# Antibody Fv design against a DUF493 domain-containing protein

The target is a DUF493 domain-containing protein from a Spirochaetota bacterium.

Target sequence: MNNENDFPQEITFKVICKNFPYIRDVLFNTCGEHAQAITITEKESRRNTFISYTITATFSTPEHIDRLCNAISHIEGFITMF

Starting Fv, numbered sequentially along each chain: VH: QVQLVQSGAEVKKPGSSVKVSCKASGGIFEVYGYSWVRQAPGQGLEWMGWIVPIDDSTNYAQKFQGRVIITADESSNTAYMELNSLKSEDTAVYYCAKDMMNNNPDDINVYTGGLDIWGQGTMVTVSS VL: DIVLTQTPLSLPVSLGDQASISCRSSQSVLSLLGFNVFHWYLQKPGQSPKLLIYKVSNRASGVPDRFSGSGSGTDFTLKISRVEAEDLGVYFCSQATRGIPVTFGAGTKLELK

Here is the predicted structure of the unmutated complex.
């Protein structure tokens, strides 16, 4: 799927986390280590227990996508990503 | 454990609409993805679309684009599928199903597209 | 859309037989995270489908070890080492690649001879 000839590639994905105040900054910094042109928008669940972060970023290689997903999965409060 | 209970069977006339409900229990409703899949009598499975309730993001199969509306209500833990402009070929059992989250601690916990919990199905019959 | 071609469409067996079902995808089903987003379901008569195998080879909860899945690229296989009466029904392969509509194979009916 992720052919190197298709890079650089802009990808939009979602990260669902617990509503911890540090997560947005950690997400932005983590994305900056692996991608460029980062945009993050957020929406809280009805009871504000969870936040959905919609992230758009440009990746230079498929390996950077894999590293980013692994790094995000280790953030305290991480639930899942799409 | 998550359970999905759907609304009862419906008989409809061509040109009308149907709205099927899918009430989830036993889990955190807003963080899962929910798909709607239908099966005409004697036929295979046909994916219609899905929703993620936390942010109401939806995606629809092209065949149903413009006729299907999938919604979710966090306050009642219920997903809905509305199909408009019904035709006789829409006669089918309609299922809601929950996406499996990967809970293995050695794996990234992500959407897998595997539908691990299914509702009991709702028969919708469209006849004149 | 990704087309899934199942073979055979009907598979008559005797109890105790080995069974093998193939599914071929029209294109790659590899996710951004490096796994094939490819699953198998069993639908017994009068029941909802049930997830049998996810991510090519992982058995869902409660699925006996006589079921195994394998494959790579575009070719995927479900095997049953010794068919039991409870295994009869229709088997569907499925892909759910991100950004593309979910699709199913046409189904394989596993039935007694």
């Amino acid at each position: 799927m992720n052919n190197e000839n298709d890079f650089p590639q802009e990808i939009t994905f979602k990260v669902i986390c617990k509503n911890f105040p540090y997560i947005r900054d950690v997400l932005f910094n983590t994305c900056g280590e692996h991608a460029q042109a980062i945009t993050i928008t957020e929406k809280e669940s009805r009871r504000n227990t969870f936040i959905s972060y919609t992230i758009t970023a440009t990746f230079s290689t498929p390996e950077h996508i894999d590293r980013l997903c692994n790094a995000i999965s280790h953030i305290e409060g991480f639930i899942t990503m799409f | 454990q998550v359970q999905l209970v759907q609304s009862g069977a419906e008989v409809k006339k061509p040109g009308s609409s149907v709205k099927v409900s899918c009430k989830a229990s036993g889990g955190i409703f807003e963080v899962y993805g929910y798909s709607w899949v239908r099966q005409a009598p004697g036929q295979g499975l046909e994916w219609m679309g899905w929703i993620v309730p936390i942010d109401d993001s939806t995606n629809y199969a092209q065949k149903f684009q413009g006729r299907v509306i999938i919604t979710a209500d966090e306050s009642s833990n219920t997903a809905y599928m509305e199909l408009n402009s019904l035709k006789s070929e829409d006669t089918a059992v309609y299922y809601c199903a929950k996406d499996m989250m990967n809970n293995n601690p050695d794996d990234i916990n992500v959407y897998t597209g595997g539908l691990d919990i299914w509702g009991q199905g709702t028969m919708v019959t469209v006849s004149s | 859309d990704i087309v899934l071609t199942q073979t055979p469409l009907s598979l008559p067996v005797s109890l105790g037989d080995q069974a093998s079902i193939s599914c071929r995808s029209s294109q790659s089903v590899l996710s951004l995270l490096g796994f094939n987003v490819f699953h198998w379901y069993l639908q017994k008569p009068g029941q909802s489908p049930k997830l049998l195998i996810y991510k090519v080879s992982n058995r869902a909860s409660g699925v006996p070890d006589r079921f195994s899945g394998s494959g790579s690229g575009t070719d995927f296989t479900l095997k049953i080492s010794r068919v039991e009466a409870e295994d009869l029904g229709v088997y569907f392969c499925s892909q759910a690649t991100r950004g593309i509509p979910v699709t199913f194979g046409a189904g394989t009916k596993l039935e007694l001879k």

All structures and binding effects here are model predictions, not experimental findings.

## Heavy I28V

With heavy I28V in place, the binder is predicted to bind about as well as the starting design, which remains the incumbent. Ile28 in CDR-H1 rests against target Phe50, and valine keeps that contact with one carbon fewer. The smaller branched side chain seems sufficient.

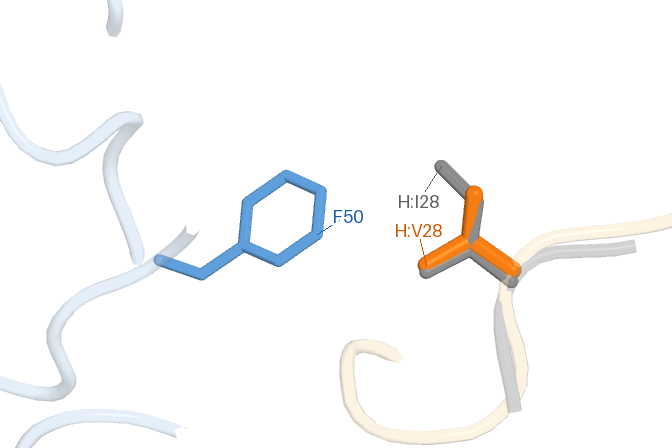
Heavy I28V beside target Phe50, with the old side chain in gray, the new one in orange and the target in blue. Each close-up shows one of several predicted models, with close polar atoms joined by dashes; the text counts only contacts that most of the models share.

## Heavy D55M + light L32A

Introducing heavy D55M + light L32A greatly weakens predicted binding, and the incumbent stays. Heavy Asp55 in CDR-H2 forms a salt bridge with target Lys14 and a hydrogen bond to Ser52. Methionine makes neither, lying instead against target Lys14, Ile16 and Phe82. In CDR-L1, Leu32 contacts target Asn2 and Ile11, whereas alanine only grazes Asn2. Either loss could contribute.

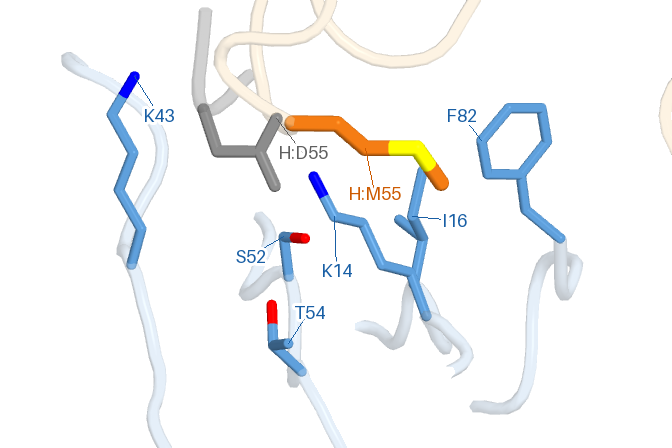
Heavy D55M with target Lys14, Ile16, Lys43, Ser52, Thr54 and Phe82.

## Light P101R

Predicted binding strength for light P101R is higher than for the incumbent, so this candidate takes over. Neither proline nor arginine at this CDR-L3 position makes lasting contact with the target. Elsewhere, heavy Ser57 gains target Phe82, and light Leu32 leaves target Ile11. The effect may be indirect, perhaps through loop shape, but the contacts do not settle it.

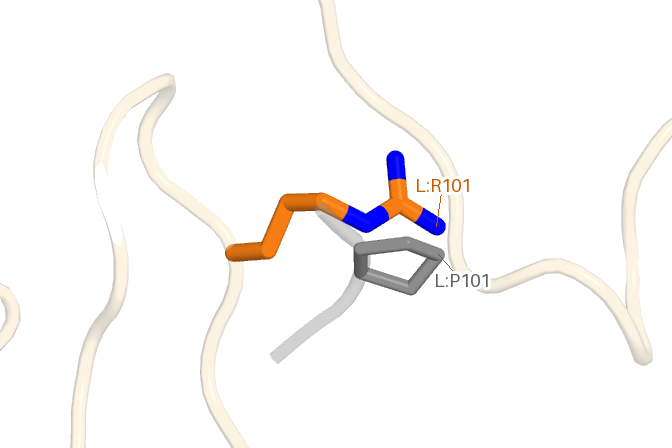
Light P101R, with no target residue close enough to draw.

## Heavy S57R

With heavy S57R in place, the binder is expected to bind less well, so the replacement is dropped. Ser57 in CDR-H2 hydrogen-bonds to target Lys14 and sits against Phe82, while arginine only brushes them. Heavy Asp56 gains a salt bridge to target Lys43, but heavy Ile54 loses its backbone hydrogen bond to that residue. A long, positive side chain probably fits poorly beside Lys14.

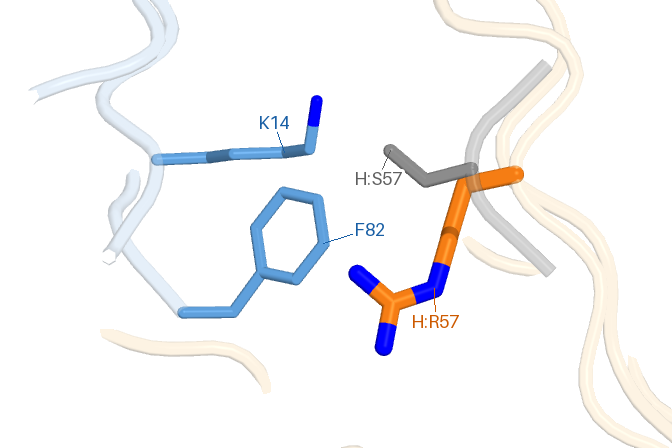
Heavy S57R with target Lys14 and Phe82.

## Heavy Y111K

Introducing heavy Y111K improves predicted binding, and the candidate becomes the incumbent, retaining light P101R. Tyr111 in CDR-H3 lies against target Thr80 and Phe82. Lysine keeps the Phe82 contact and adds a backbone-to-backbone hydrogen bond with target Met81, as does heavy Asn109. Heavy Ile108 loses target Cys69, and heavy Met101 loses Thr80. Removing the ring may let the loop pair more closely with the target's last strand.

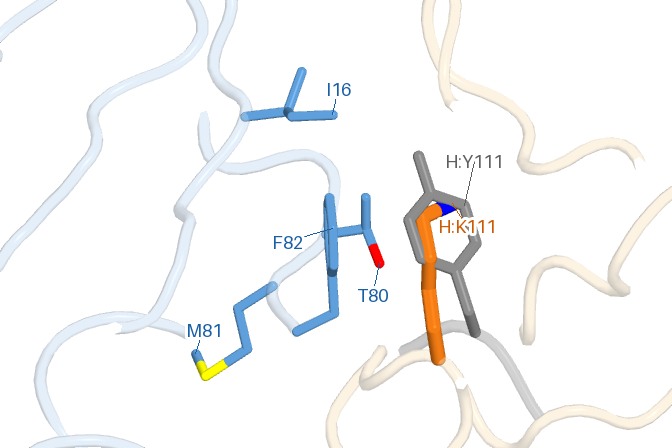
Heavy Y111K with target Ile16, Thr80, Met81 and Phe82.

## Heavy S57K

Computed binding for heavy S57K is far weaker than for the incumbent, which stands. Heavy Ser57 now only skims target Lys14, whereas lysine lies against it, bringing two positive side chains together. The backbone hydrogen bond from heavy Ile54 to target Lys43 disappears again, along with contacts to target Ser45 and Arg46. Repulsion or crowding may displace CDR-H2.

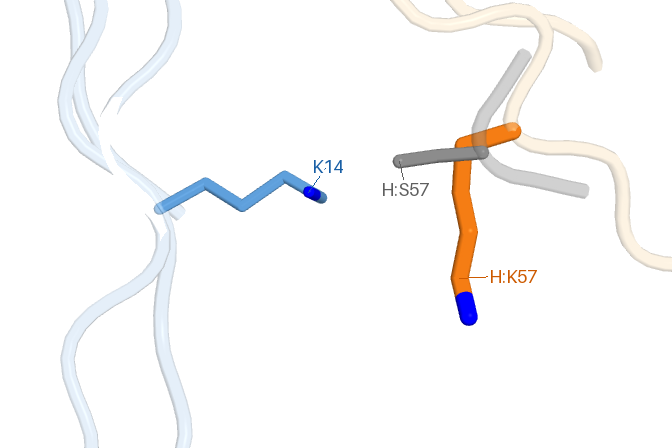
Heavy S57K beside target Lys14.

## Heavy D55G

With heavy D55G in place, the binder is predicted to bind worse, and Asp55 is kept. Glycine gives up the salt bridge to target Lys14 and the hydrogen bond to Ser52, and scarcely reaches Lys43. Heavy Asp56 picks up a salt bridge to Lys43, apparently without compensating. This single replacement supports a role for the Asp55 carboxylate, though glycine may also loosen the loop.

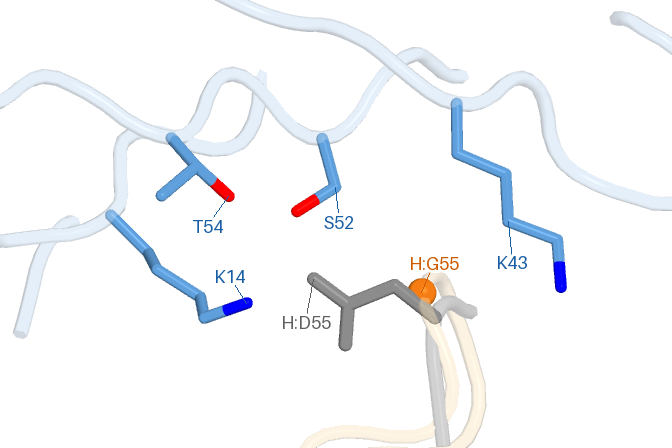
Heavy D55G with target Lys14, Lys43, Ser52 and Thr54.

## Heavy S57R + light S28N

When heavy S57R + light S28N enters the incumbent, predicted binding falls sharply, and neither replacement is kept. Heavy Arg57 puts its positive charge near target Lys14, and heavy Ile54 again loses its backbone hydrogen bond to Lys43. In CDR-L1, Ser28 grazes target Met1, while asparagine holds no stable contact. The earlier arginine result points to heavy position 57, but the light replacement's share is unknown.

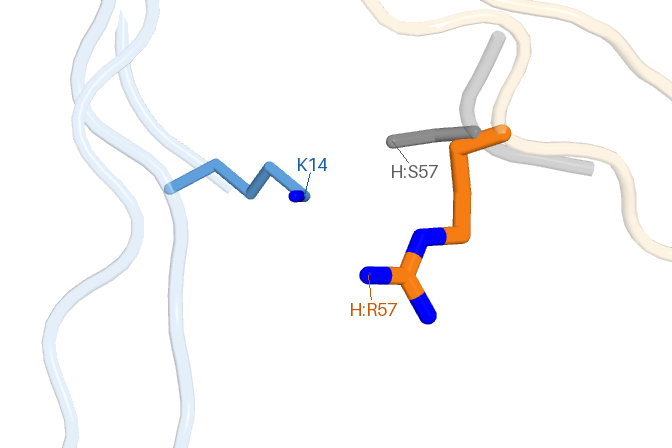
Heavy S57R next to target Lys14.

## Heavy N109D

Binding for heavy N109D is modelled as weaker than for the incumbent, so Asn109 stays. This CDR-H3 asparagine donates a hydrogen bond to the backbone of target Ile79. Aspartate keeps the backbone bonds to Thr80 and Met81 and adds a side-chain bond to Thr80, but loses Ile79. A carboxylate cannot donate to a backbone carbonyl, which likely accounts for the decline.

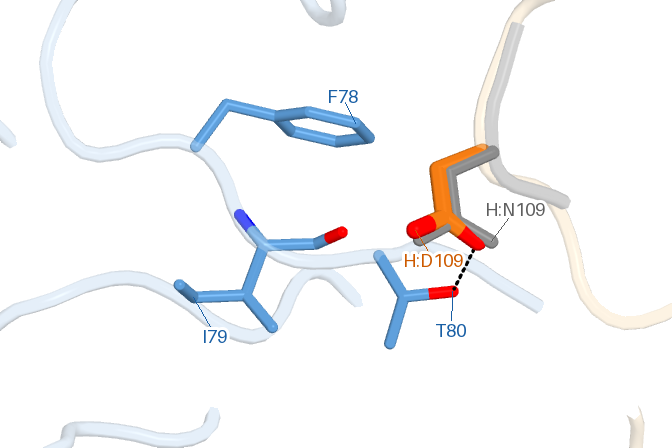
Heavy N109D with target Phe78, Ile79 and Thr80.

## Heavy S57P + heavy M101R

With heavy S57P + heavy M101R in place, the binder is expected to bind worse, and the incumbent is unchanged. Proline loses the serine's faint contact with target Lys14. In CDR-H3, Met101 lies against target Ile79, whereas arginine finds no steady partner. The hydrogen bonds from heavy Ile54 to target Lys43 and from heavy Asp55 to target Ser52 also vanish. A distorted CDR-H2, lost hydrophobic contact or both could be responsible.

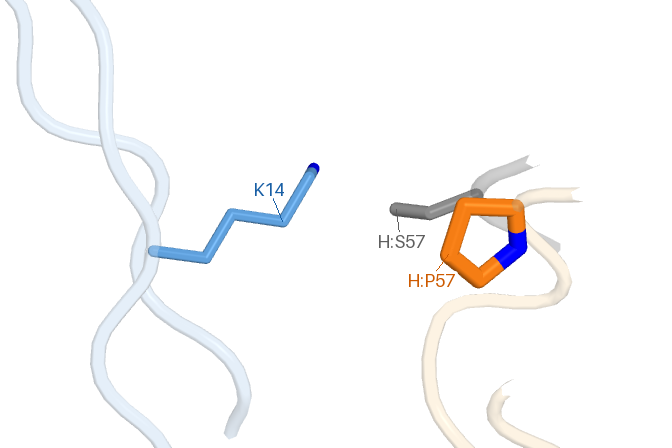
Heavy S57P near target Lys14.

## Heavy I28V

Introducing heavy I28V into the present incumbent leaves predicted binding essentially unchanged, and it is not adopted. Valine again preserves the contact with target Phe50. Heavy Ser75 leaves target Arg46 at no evident cost.

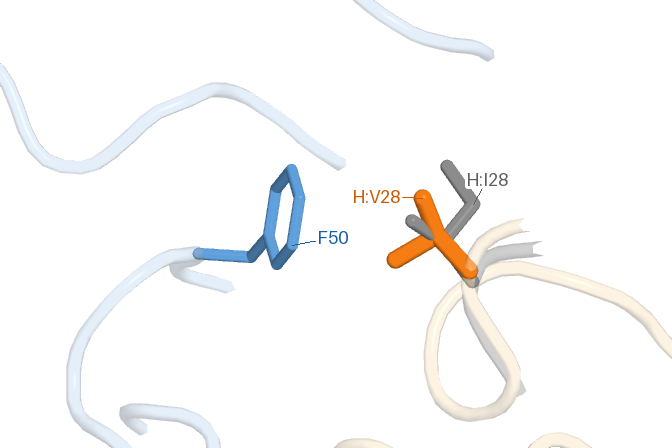
Heavy I28V against target Phe50.

## Light L33I

Predicted binding strength for light L33I is about level with the incumbent, which keeps Leu33. Both isomers at this CDR-L1 position rest on Cys69 in the target's helix. Hydrophobic character seems to matter more here than where the side chain branches.

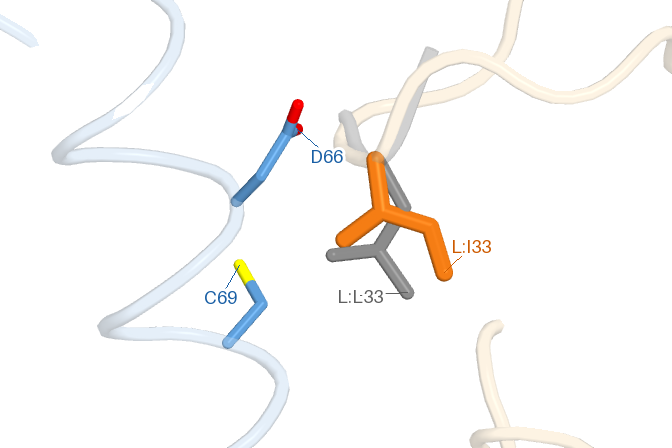
Light L33I with target Asp66 and Cys69.

## Heavy E30P

With heavy E30P in place, the binder is predicted to bind about the same, so Glu30 remains. This CDR-H1 glutamate contacts target Ser45 and Phe50. Proline keeps only Ser45, which heavy Glu74 now also reaches. The glutamate makes no salt bridge, which may be why its charge appears dispensable.

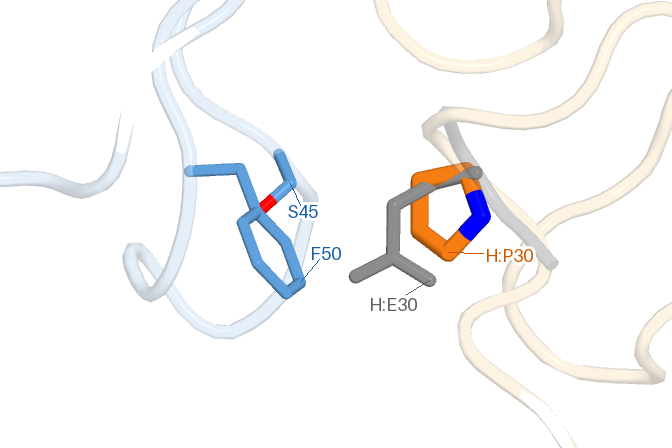
Heavy E30P with target Ser45 and Phe50.

## Heavy I54V + light I100L

Introducing heavy I54V + light I100L improves predicted binding, and both pass into the new incumbent. In CDR-H2, valine keeps the isoleucine's contacts with target Ile16, Ser45, Phe50 and Ser52 but drops Ile51. The backbone hydrogen bond to target Lys43 moves to heavy Asp55, and heavy Asp56 and framework Glu74 gain salt bridges to target Arg46. In CDR-L3, leucine reaches target Phe82, whereas Ile100 has no lasting contact. A reseated CDR-H2 and extra cover on Phe82 may both help, but neither replacement is tested alone.

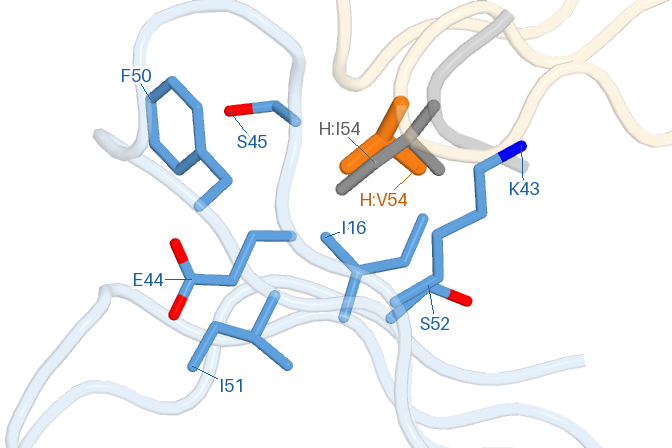
Heavy I54V with target Ile16, Lys43, Glu44, Ser45, Phe50, Ile51 and Ser52.

## Heavy K111L

Computed binding for heavy K111L is weaker than for the incumbent, so Lys111 stays. Leucine retains the contacts with target Thr80 and Phe82 and the backbone bond to Met81, so local contacts do not explain the decline. Farther away, heavy Val54 loses target Ser52, and light Leu33 loses target Phe13 and Met81. Since lysine outperforms both tyrosine and leucine, its flexibility or charge may help seat the loops.

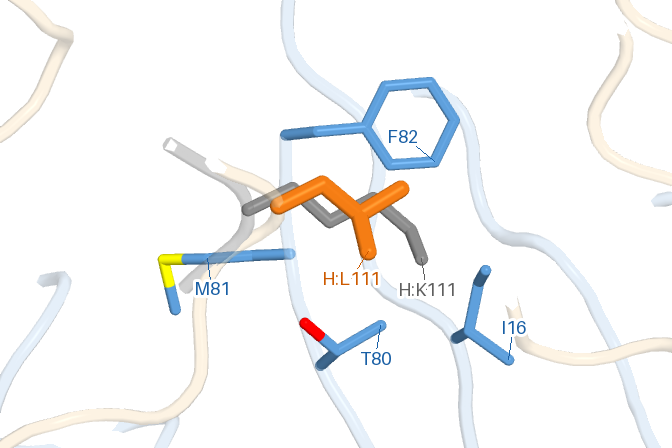
Heavy K111L with target Ile16, Thr80, Met81 and Phe82.

## Final design

The best design carries heavy I54V + heavy Y111K + light I100L + light P101R. It is predicted to bind far better than the starting design, with a confidently modelled interface.

Final sequence: VH: QVQLVQSGAEVKKPGSSVKVSCKASGGIFEVYGYSWVRQAPGQGLEWMGWIVPVDDSTNYAQKFQGRVIITADESSNTAYMELNSLKSEDTAVYYCAKDMMNNNPDDINVKTGGLDIWGQGTMVTVSS VL: DIVLTQTPLSLPVSLGDQASISCRSSQSVLSLLGFNVFHWYLQKPGQSPKLLIYKVSNRASGVPDRFSGSGSGTDFTLKISRVEAEDLGVYFCSQATRGLRVTFGAGTKLELK

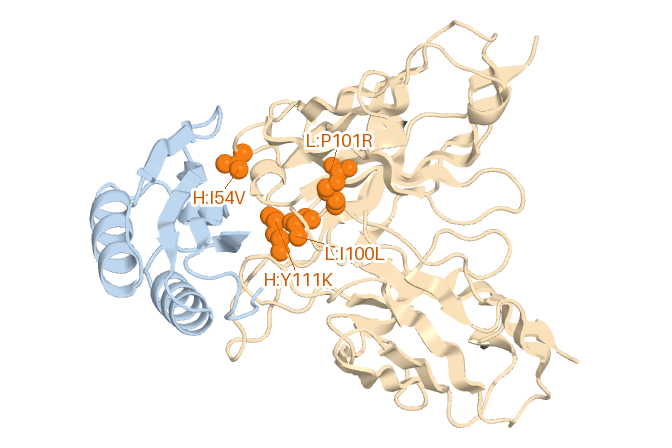
The final complex, with the target in pale blue, the binder in pale orange and side chains that differ from the start as orange spheres.

## What the target wants from a binder

At the target's basic patch, the predictions favor acidic partners: heavy Asp55 for Lys14, and heavy Asp56 and Glu74 for Arg46. Along the strand from target Ile79 to Phe82, they favor backbone pairing with CDR-H3, a hydrogen-bond donor such as asparagine at heavy 109, and lysine at heavy 111.

Hydrophobic side chains supply much of the remaining modelled interface. Heavy Ile28, Val31 and Val54 cover target Phe50, with the two valines also reaching Ile16. Heavy Val52 and light Leu100 meet Phe82, while heavy Ile108 and light Leu33 rest on the helix at Cys69. Conservative swaps at heavy 28 and light 33 appear neutral, and arginine is favored over proline at light 101 despite making no steady contact.

The predictions argue against removing the heavy Asp55 carboxylate, placing aspartate at heavy 109 or putting leucine at heavy 111. Heavy 57 does best as serine among the residues tried, and should avoid long, positive side chains next to target Lys14.